User: How does a helical binder grip a surface that mixes acidic side chains with exposed hydrophobic ones? The target is an SCP2 domain-containing protein from Burkholderiales.

Target: MDFETWMKFFGKSQDDADLKTALAAVGVKKIPKLDDDETFVQIELKGQGLELILTDEAILKEIEDQDLGEGPLIVSGVLAKLGKSQGRDLYTGALPSGITVAMSQAEMRKLLGKPQESDIDVDIWKKGGVEISVDYTKGGASLSALSVMLPNAL

Starting minibinder: MSVREYRREIRELKREVYRLVILSLFGEDEKLKEADASIQEKLREIERLLRGGRSEESEEAIEELKDEIEEEVEELREEYREYKERESEE

Folding the sequences together gives this model.
């Protein structure tokens, strides 16, 4: 299952039957429970080079009268491990929006436009209702990681 | 400051930590792991304080924790810079 297909679960709860089927297909049988006072969990999709973020419903939707853990966890983010510095479990499938691992920072900025935020070897775009974050290898030569997250995921 | 505004500010700190620790890779660097754990514990304490109701004491505690987290995030950023320099020397 490629990156963009996992993105189609954005907004789906941990109880979604199709999500559970997709997770089981990649060896994830149980979604972790939220630790005390945590707002999200991370699910490593081992062997896929991917990670999912699931966020407490109250946090994601800004529901003030709902405690952490009262509602379900909601799929809110996907991260791809792309560069060798990420280790051996690297994602090799297609990336969204015409992005490729070999793109430089200049090529990414040509593709996606001027980033709204930047840091050391990081660009961030807020487009289409999501936040797209990229970590580059040194000097912006290629991609080391890519994430796409809903607002309020963290 | 309202709970919503505090949570927005805390979310920005969480995103910065996520970028430095998770996005850029770090699962095996012990200094980054220790910094992450320290920051996460303080973020959990802020969340606990926000749920416990607002008072002058709780707002003062939240502001102090925010200052500590900001300092730790800057230290984490320095560690990240050093990590990136080591990566380039391979």
């Amino acid at each position: 299952m490629d990156f963009e297909t996992w993105m189609k679960f954005f907004g789906k709860s941990q109880d979604d039957a199709d999500l559970k089927t997709a997770l089981a297909a990649v060896g994830v049988k149980k979604i972790p429970k939220l630790d005390d006072d945590e707002t999200f969990v991370q699910i490593e999709l081992k062997g896929q080079g991917l990670e999912l973020i699931l966020t407490d419903e109250a946090i994601l939707k800004e529901i003030e009268d709902q405690d952490l853990g009262e509602g379900p966890l909601i799929v809110s983010g996907v991260l791809a491990k792309l560069g060798k510095s990420q280790g051996r479990d690297l994602y090799t499938g297609a990336l969204p929006s015409g992005i490729t691992v070999a793109m430089s920072q200049a090529e990414m900025r040509k593709l996606l436009g001027k980033p709204q935020e930047s840091d050391i070897d990081v660009d961030i775009w807020k487009k289409g209702g999501v936040e797209i974050s990229v970590d580059y290898t040194k000097g912006g030569a290629s991609l080391s990681a890519l994430s796409v997250m809903l607002p309020n995921a963290l | 400051m309202s709970v919503r505004e505090y949570r927005r500010e805390i979310r920005e700190l969480k995103r910065e930590v996520y970028r430095l620790v998770i996005l850029s890779l770090f699962g095996e660097d012990e200094k980054l792991k220790e910094a992450d754990a320290s920051i996460q514990e303080k973020l959990r304490e802020i969340e606990r304080l926000l749920r416990g109701g607002r008072s002058e004491e709780s707002e003062e505690a939240i502001e102090e924790l925010k200052d500590e987290i900001e300092e730790e995030v800057e230290e984490l950023r320095e560690e990240y810079r050093e990590y990136k320099e080591r990566e380039s020397e391979e």

Model: Burying a charge costs hydration, so pairing charges must be balanced against close packing. All structures and binding outcomes here are computed, and none comes from an assay. Replacements always refer to the binder.

User: After E47R, R48M and R51H, does it bind more or less avidly?

Model: Less avidly, the prediction suggests. In the starting design's second helix, E47 rests against target L68, while R48 and R51 form salt bridges with target D37. The variant has no reliable pose, so its contacts cannot be read. The starting design remains the current lead.

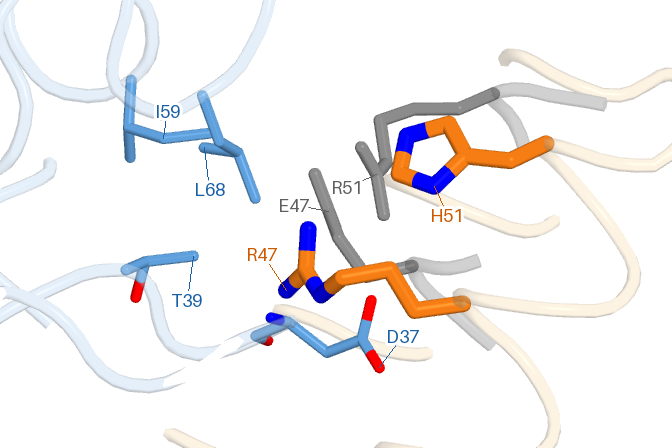
E47R and R51H near target D37 and L68, with old side chains gray, new ones orange and target residues blue. Each close-up shows one of several predicted models, with close polar atoms joined by dashes; the discussion ignores those that don't recur across predictions.

User: Might the R15K variant bind more poorly?

Model: No, it is predicted to bind better, and becomes the current lead. On the first helix, arginine pairs with target E117 and E131. Lysine keeps the E131 bridge and hydrogen-bonds to the backbone of target P151, while binder R11 gains a bridge to target E62. The smaller charged group may fit better here.

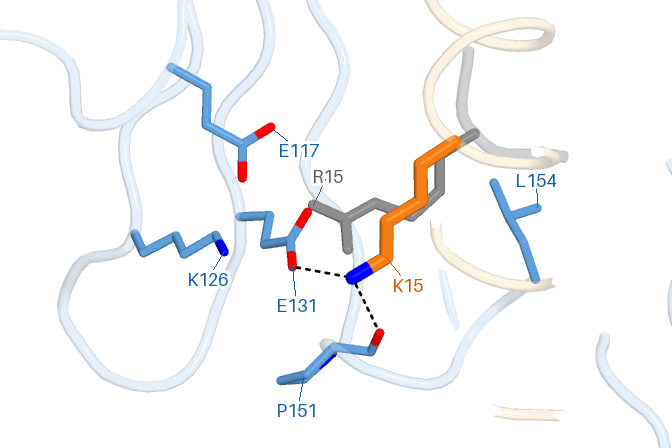
R15K with target E117, K126, E131 and P151.

User: Do R19L, S24V and R51N make it stickier?

Model: No, less sticky in the model. Leucine trades bridges to target E117 and E131 for hydrophobic contact with target V122, and valine settles against target D135. Asparagine loses the bridge to target D37. The added packing apparently fails to compensate.

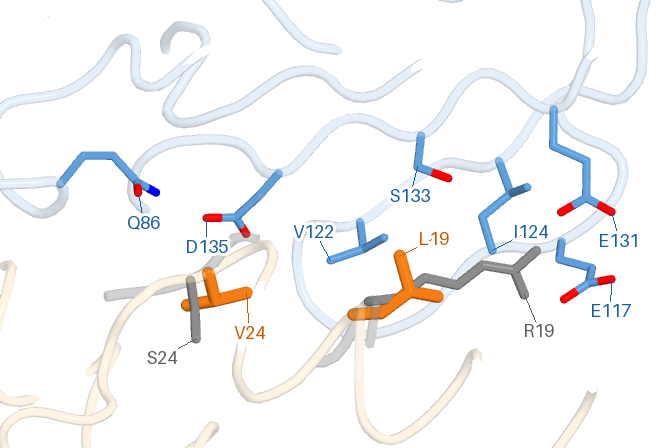
R19L and S24V with target V122, I124, E131 and D135.

User: Does the R7Y, R51L, E87D variant gain or lose affinity?

Model: It suffers a large predicted loss. Position 7 leaves target I59, position 51 leaves target D37, and the pose shifts. Position 87 only grazes target S85 either way, making the other replacements likelier causes.

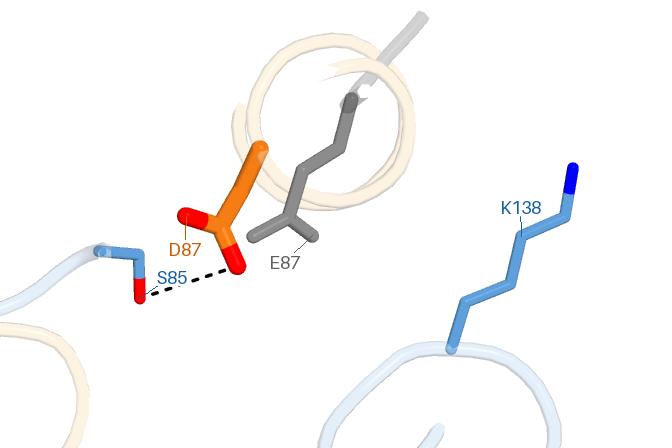
E87D with target S85 and K138.

User: Do R4K, Y80Q and E85Q weaken binding?

Model: Yes, according to the prediction. Lysine largely gives up R4's hold on target E62 and E64. In the third helix, glutamine loses Y80's packing on target I120 and its hydrogen bonds, while position 85 has little contact to lose. The blame cannot be divided.

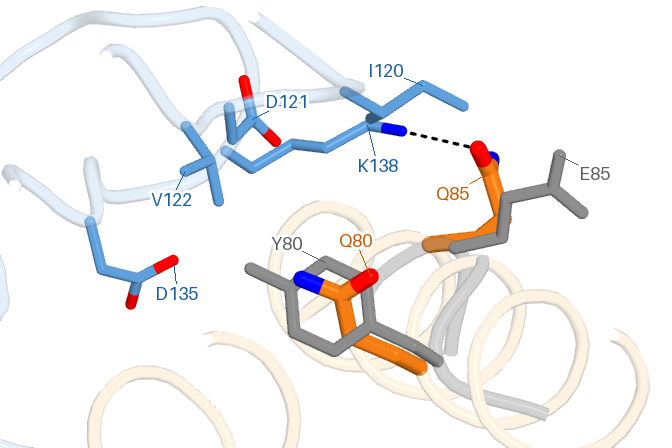
Y80Q and E85Q with target I120, D135 and K138.

User: After Y18F, R44K and S88N, is binding more or less avid?

Model: More avid, as modelled, so all three enter the current lead. Phenylalanine stays against target L79, M149 and L154, a hydrophobic patch that may prefer a ring without a hydroxyl. K44 still touches target D37 and E38 but loses the E38 bridge, and N88 reaches target K138. No replacement can take sole credit.

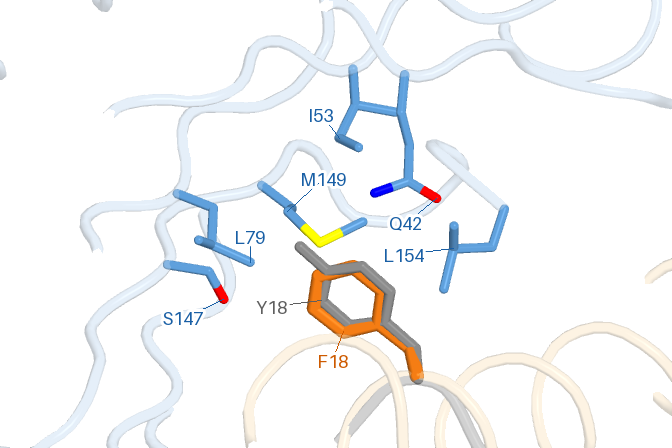
Y18F with target I53, L79, M149 and L154.

User: Might R51W bind more poorly?

Model: Yes, poorer binding is expected. Tryptophan lies against target D67 and cannot replace arginine's salt bridge to target D37. As the only change, it suggests that this charge pair matters.

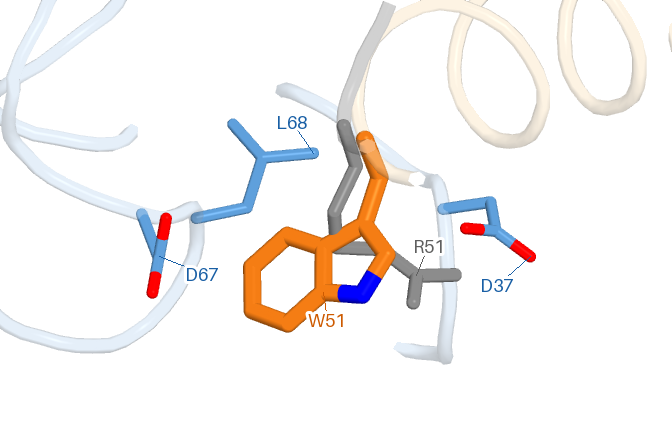
R51W with target D37, D67 and L68.

User: Do R11N, R19F and K84Y make the binder stickier?

Model: No, it is predicted to be far less sticky, and adopts a different pose. The old residues bridge to target E62, to E117 and E131, and to D135, respectively. N11 now meets target I63 and E64, while neither aromatic ring finds a steady partner. Removing so much positive charge probably unseats the binder.

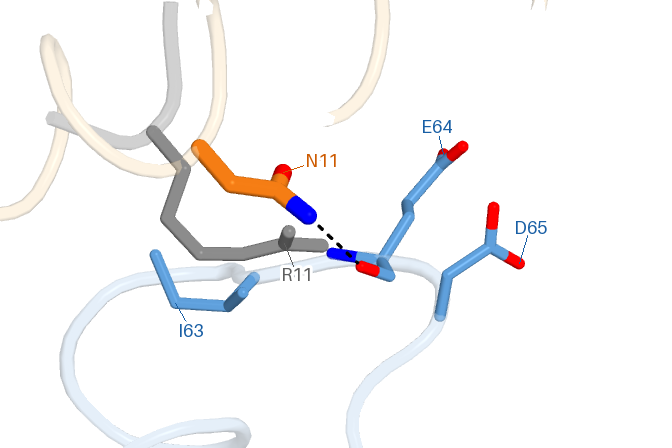
R11N with target I63, E64 and D65, the old binder laid onto the new pose.

User: Is affinity gained or lost with R19E, I22V and E47F?

Model: Much is lost in the prediction, and the pose moves. Glutamate at 19 plausibly repels target E117 and E131, which arginine attracted. The shorter valine leaves target Q42, and F47 keeps contact with target D37 but not T39 or L68.

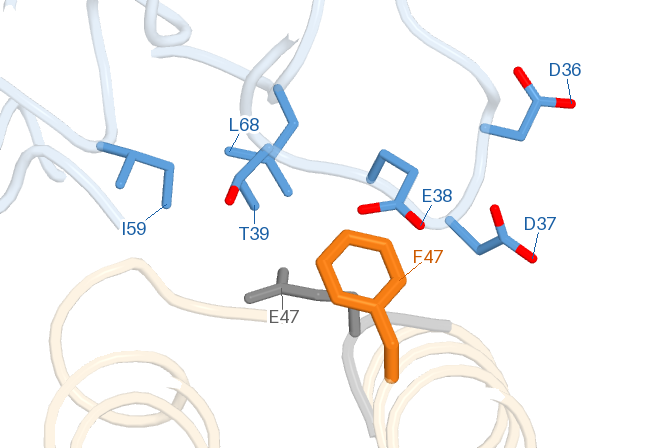
E47F with target D37, T39 and L68.

User: Does R7M weaken binding?

Model: Yes, the computed weakening is large. Arginine lies against target I59, whereas methionine scarcely reaches it, and nearby binder R4 loses contacts with target E62 and E64. R7 may steady this end of the helix beside an acidic loop, though its own contact hardly explains so large an effect.

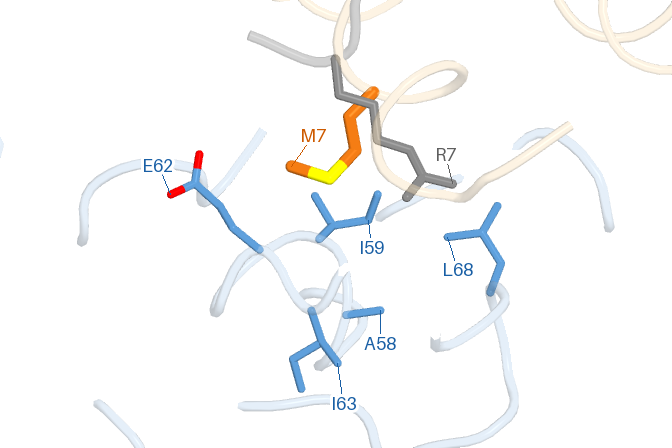
R7M with target I59, E62 and I63.

User: After R19P, L25M and E87D, does it bind more or less avidly?

Model: Far less avidly, the model indicates. Proline still touches target I124 but forms no salt bridges, and lacking a backbone NH, it may distort the helix. M25 slips from target Q86, and the shorter D87 loses a hydrogen bond to target S85.

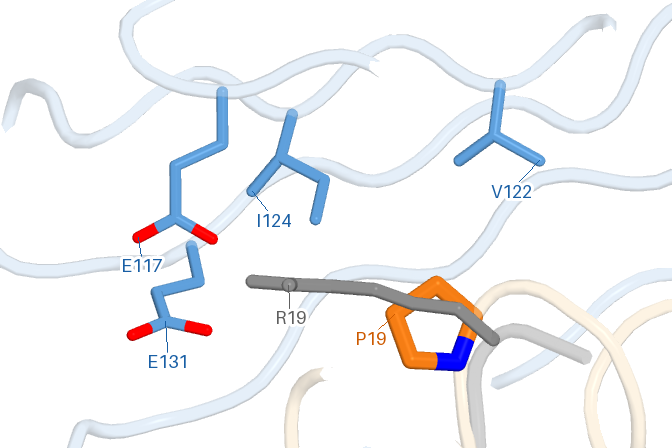
R19P with target E117, I124 and E131.

User: Might Y80H bind more poorly?

Model: No, predicted binding is similar, and the current lead stays. Histidine keeps the packing on target I120 but drops hydrogen bonds to that residue's backbone and to target D135. Those bonds appear dispensable when a ring remains.

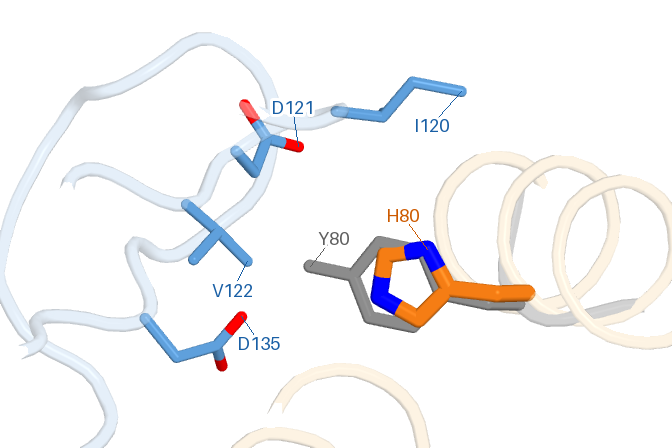
Y80H with target I120 and D135.

User: Do R4Y, R48K and R81K make it stickier?

Model: No, it is expected to be less sticky. Tyrosine still touches target E62 and E64 but cannot form the E64 bridge. K81 keeps target I120 yet loses the bridge to target D119, while K48 touches target D37 as before. The lost charge pairs are plausible causes.

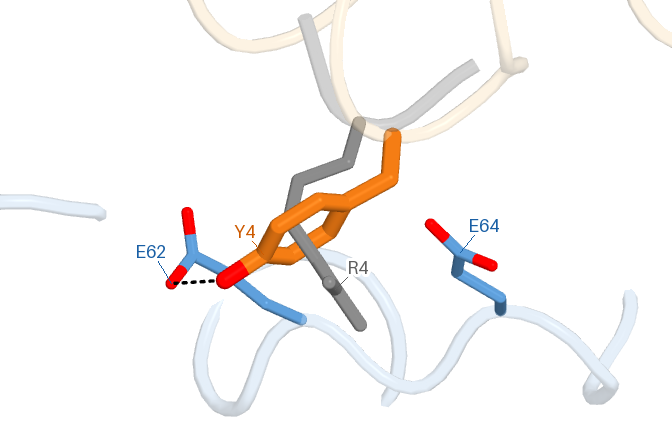
R4Y with target E62 and E64.

User: Does the R11Q, K15A, S24T variant gain or lose affinity?

Model: Its predicted affinity falls sharply. Glutamine drops the bridge to target E62, and alanine is too short to reach target E131 or P151. Threonine's new contact with target D135 apparently cannot offset these losses.

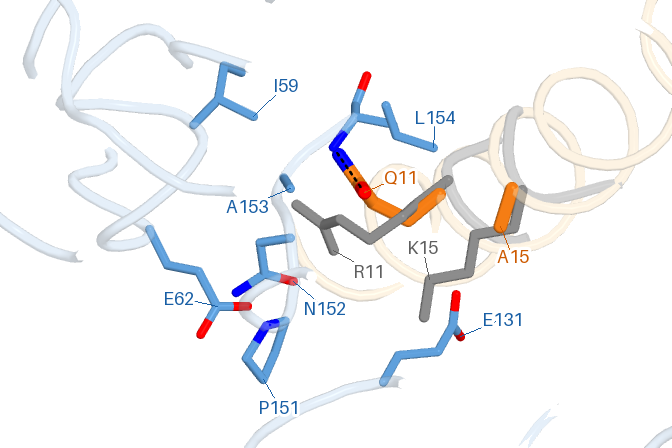
R11Q and K15A with target E62, E131, P151 and N152.

User: Do R19H, L25G and E90Q weaken binding?

Model: No, they are predicted to strengthen it, and this variant becomes the current lead. Histidine gives up the bridges to target E117 and E131, but fits against target V122 and I124 and hydrogen-bonds to target S133. Binder F18 also gains target F40 and I53. G25 loses most contact with target Q86, and position 90 stays free. Histidine's mix of packing and polarity may help, but it is not tested alone.

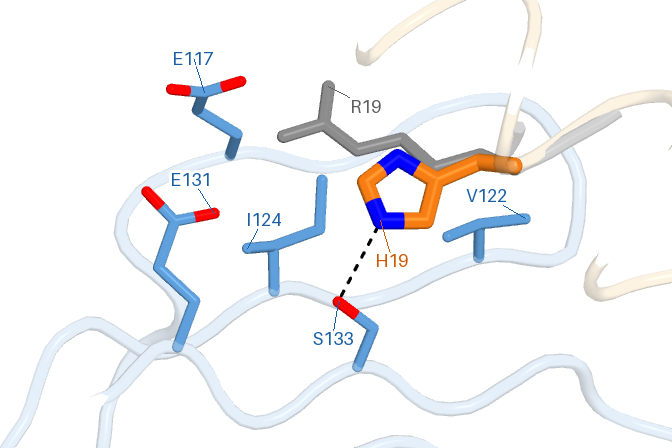
R19H with target V122, I124 and S133.

User: After R11W, E12M and E85K, is binding more or less avid?

Model: Much less avid, by prediction. Tryptophan lies against target N152 and L154 but loses the E62 bridge and the N152 hydrogen bond. K85 puts a like charge where glutamate paired with target K138. M12 removes a possible repulsion from target E117, apparently too small a benefit.

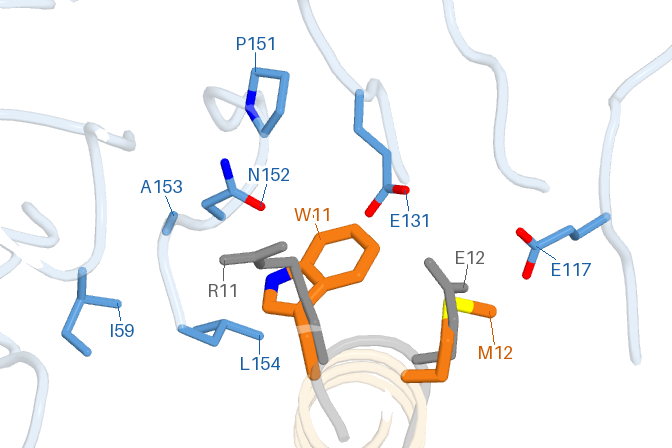
R11W and E12M with target E117, N152 and L154.

User: Might L20M, K66L and E79L give poorer binding?

Model: Yes, poorer binding is expected. Binder L20 only brushes target D119, and none of the new side chains touches the target steadily. Binder F18 loses target F40 and I53, but the contacts do not explain why.

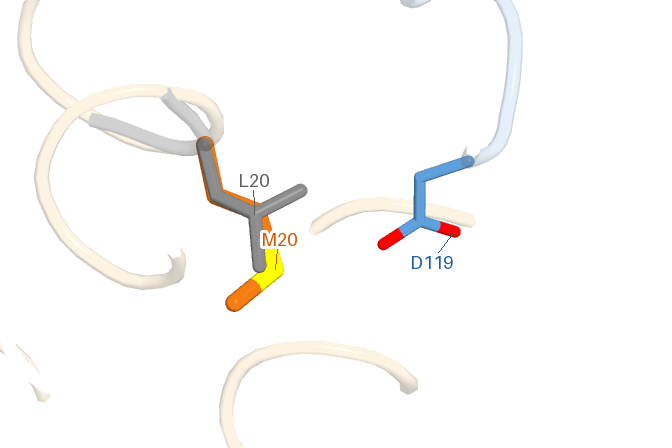
L20M with target D119.

User: Which design is best overall, and what does this target want?

Model: The current lead, carrying R15K, Y18F, R19H, L25G, R44K, S88N and E90Q, is predicted to bind far better than the starting design.

Final binder: MSVREYRREIRELKKEVFHLVILSGFGEDEKLKEADASIQEKLKEIERLLRGGRSEESEEAIEELKDEIEEEVEELREEYREYKERENEQ

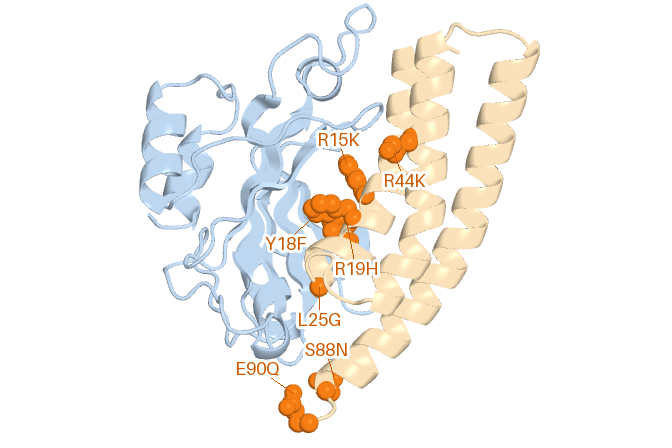
The final complex, with the target pale blue, the binder pale orange and side chains that differ from the start as orange spheres.

The predictions favor a hydrophobic center surrounded by charge pairs. Binder F18 covers target F40, I53, L79, M149 and L154, while binder L23 and F26 lie across the target's strands. Beside them, position 19 appears to suit a compact polar ring and need not be positively charged.

Single replacements give the firmest guidance: arginine at 7 beside target I59, lysine at 15 facing target E131, and arginine at 51 facing target D37. Position 80 accepts tyrosine or histidine against target I120. Combined replacements suggest, less certainly, keeping binder R4 and R11 at the target's E62 and E64 loop, binder K84 at target D135, and binder E85 at target K138.

The predictions argue against swapping those charged residues for hydrophobic ones, placing like charges together, or putting proline within the first helix.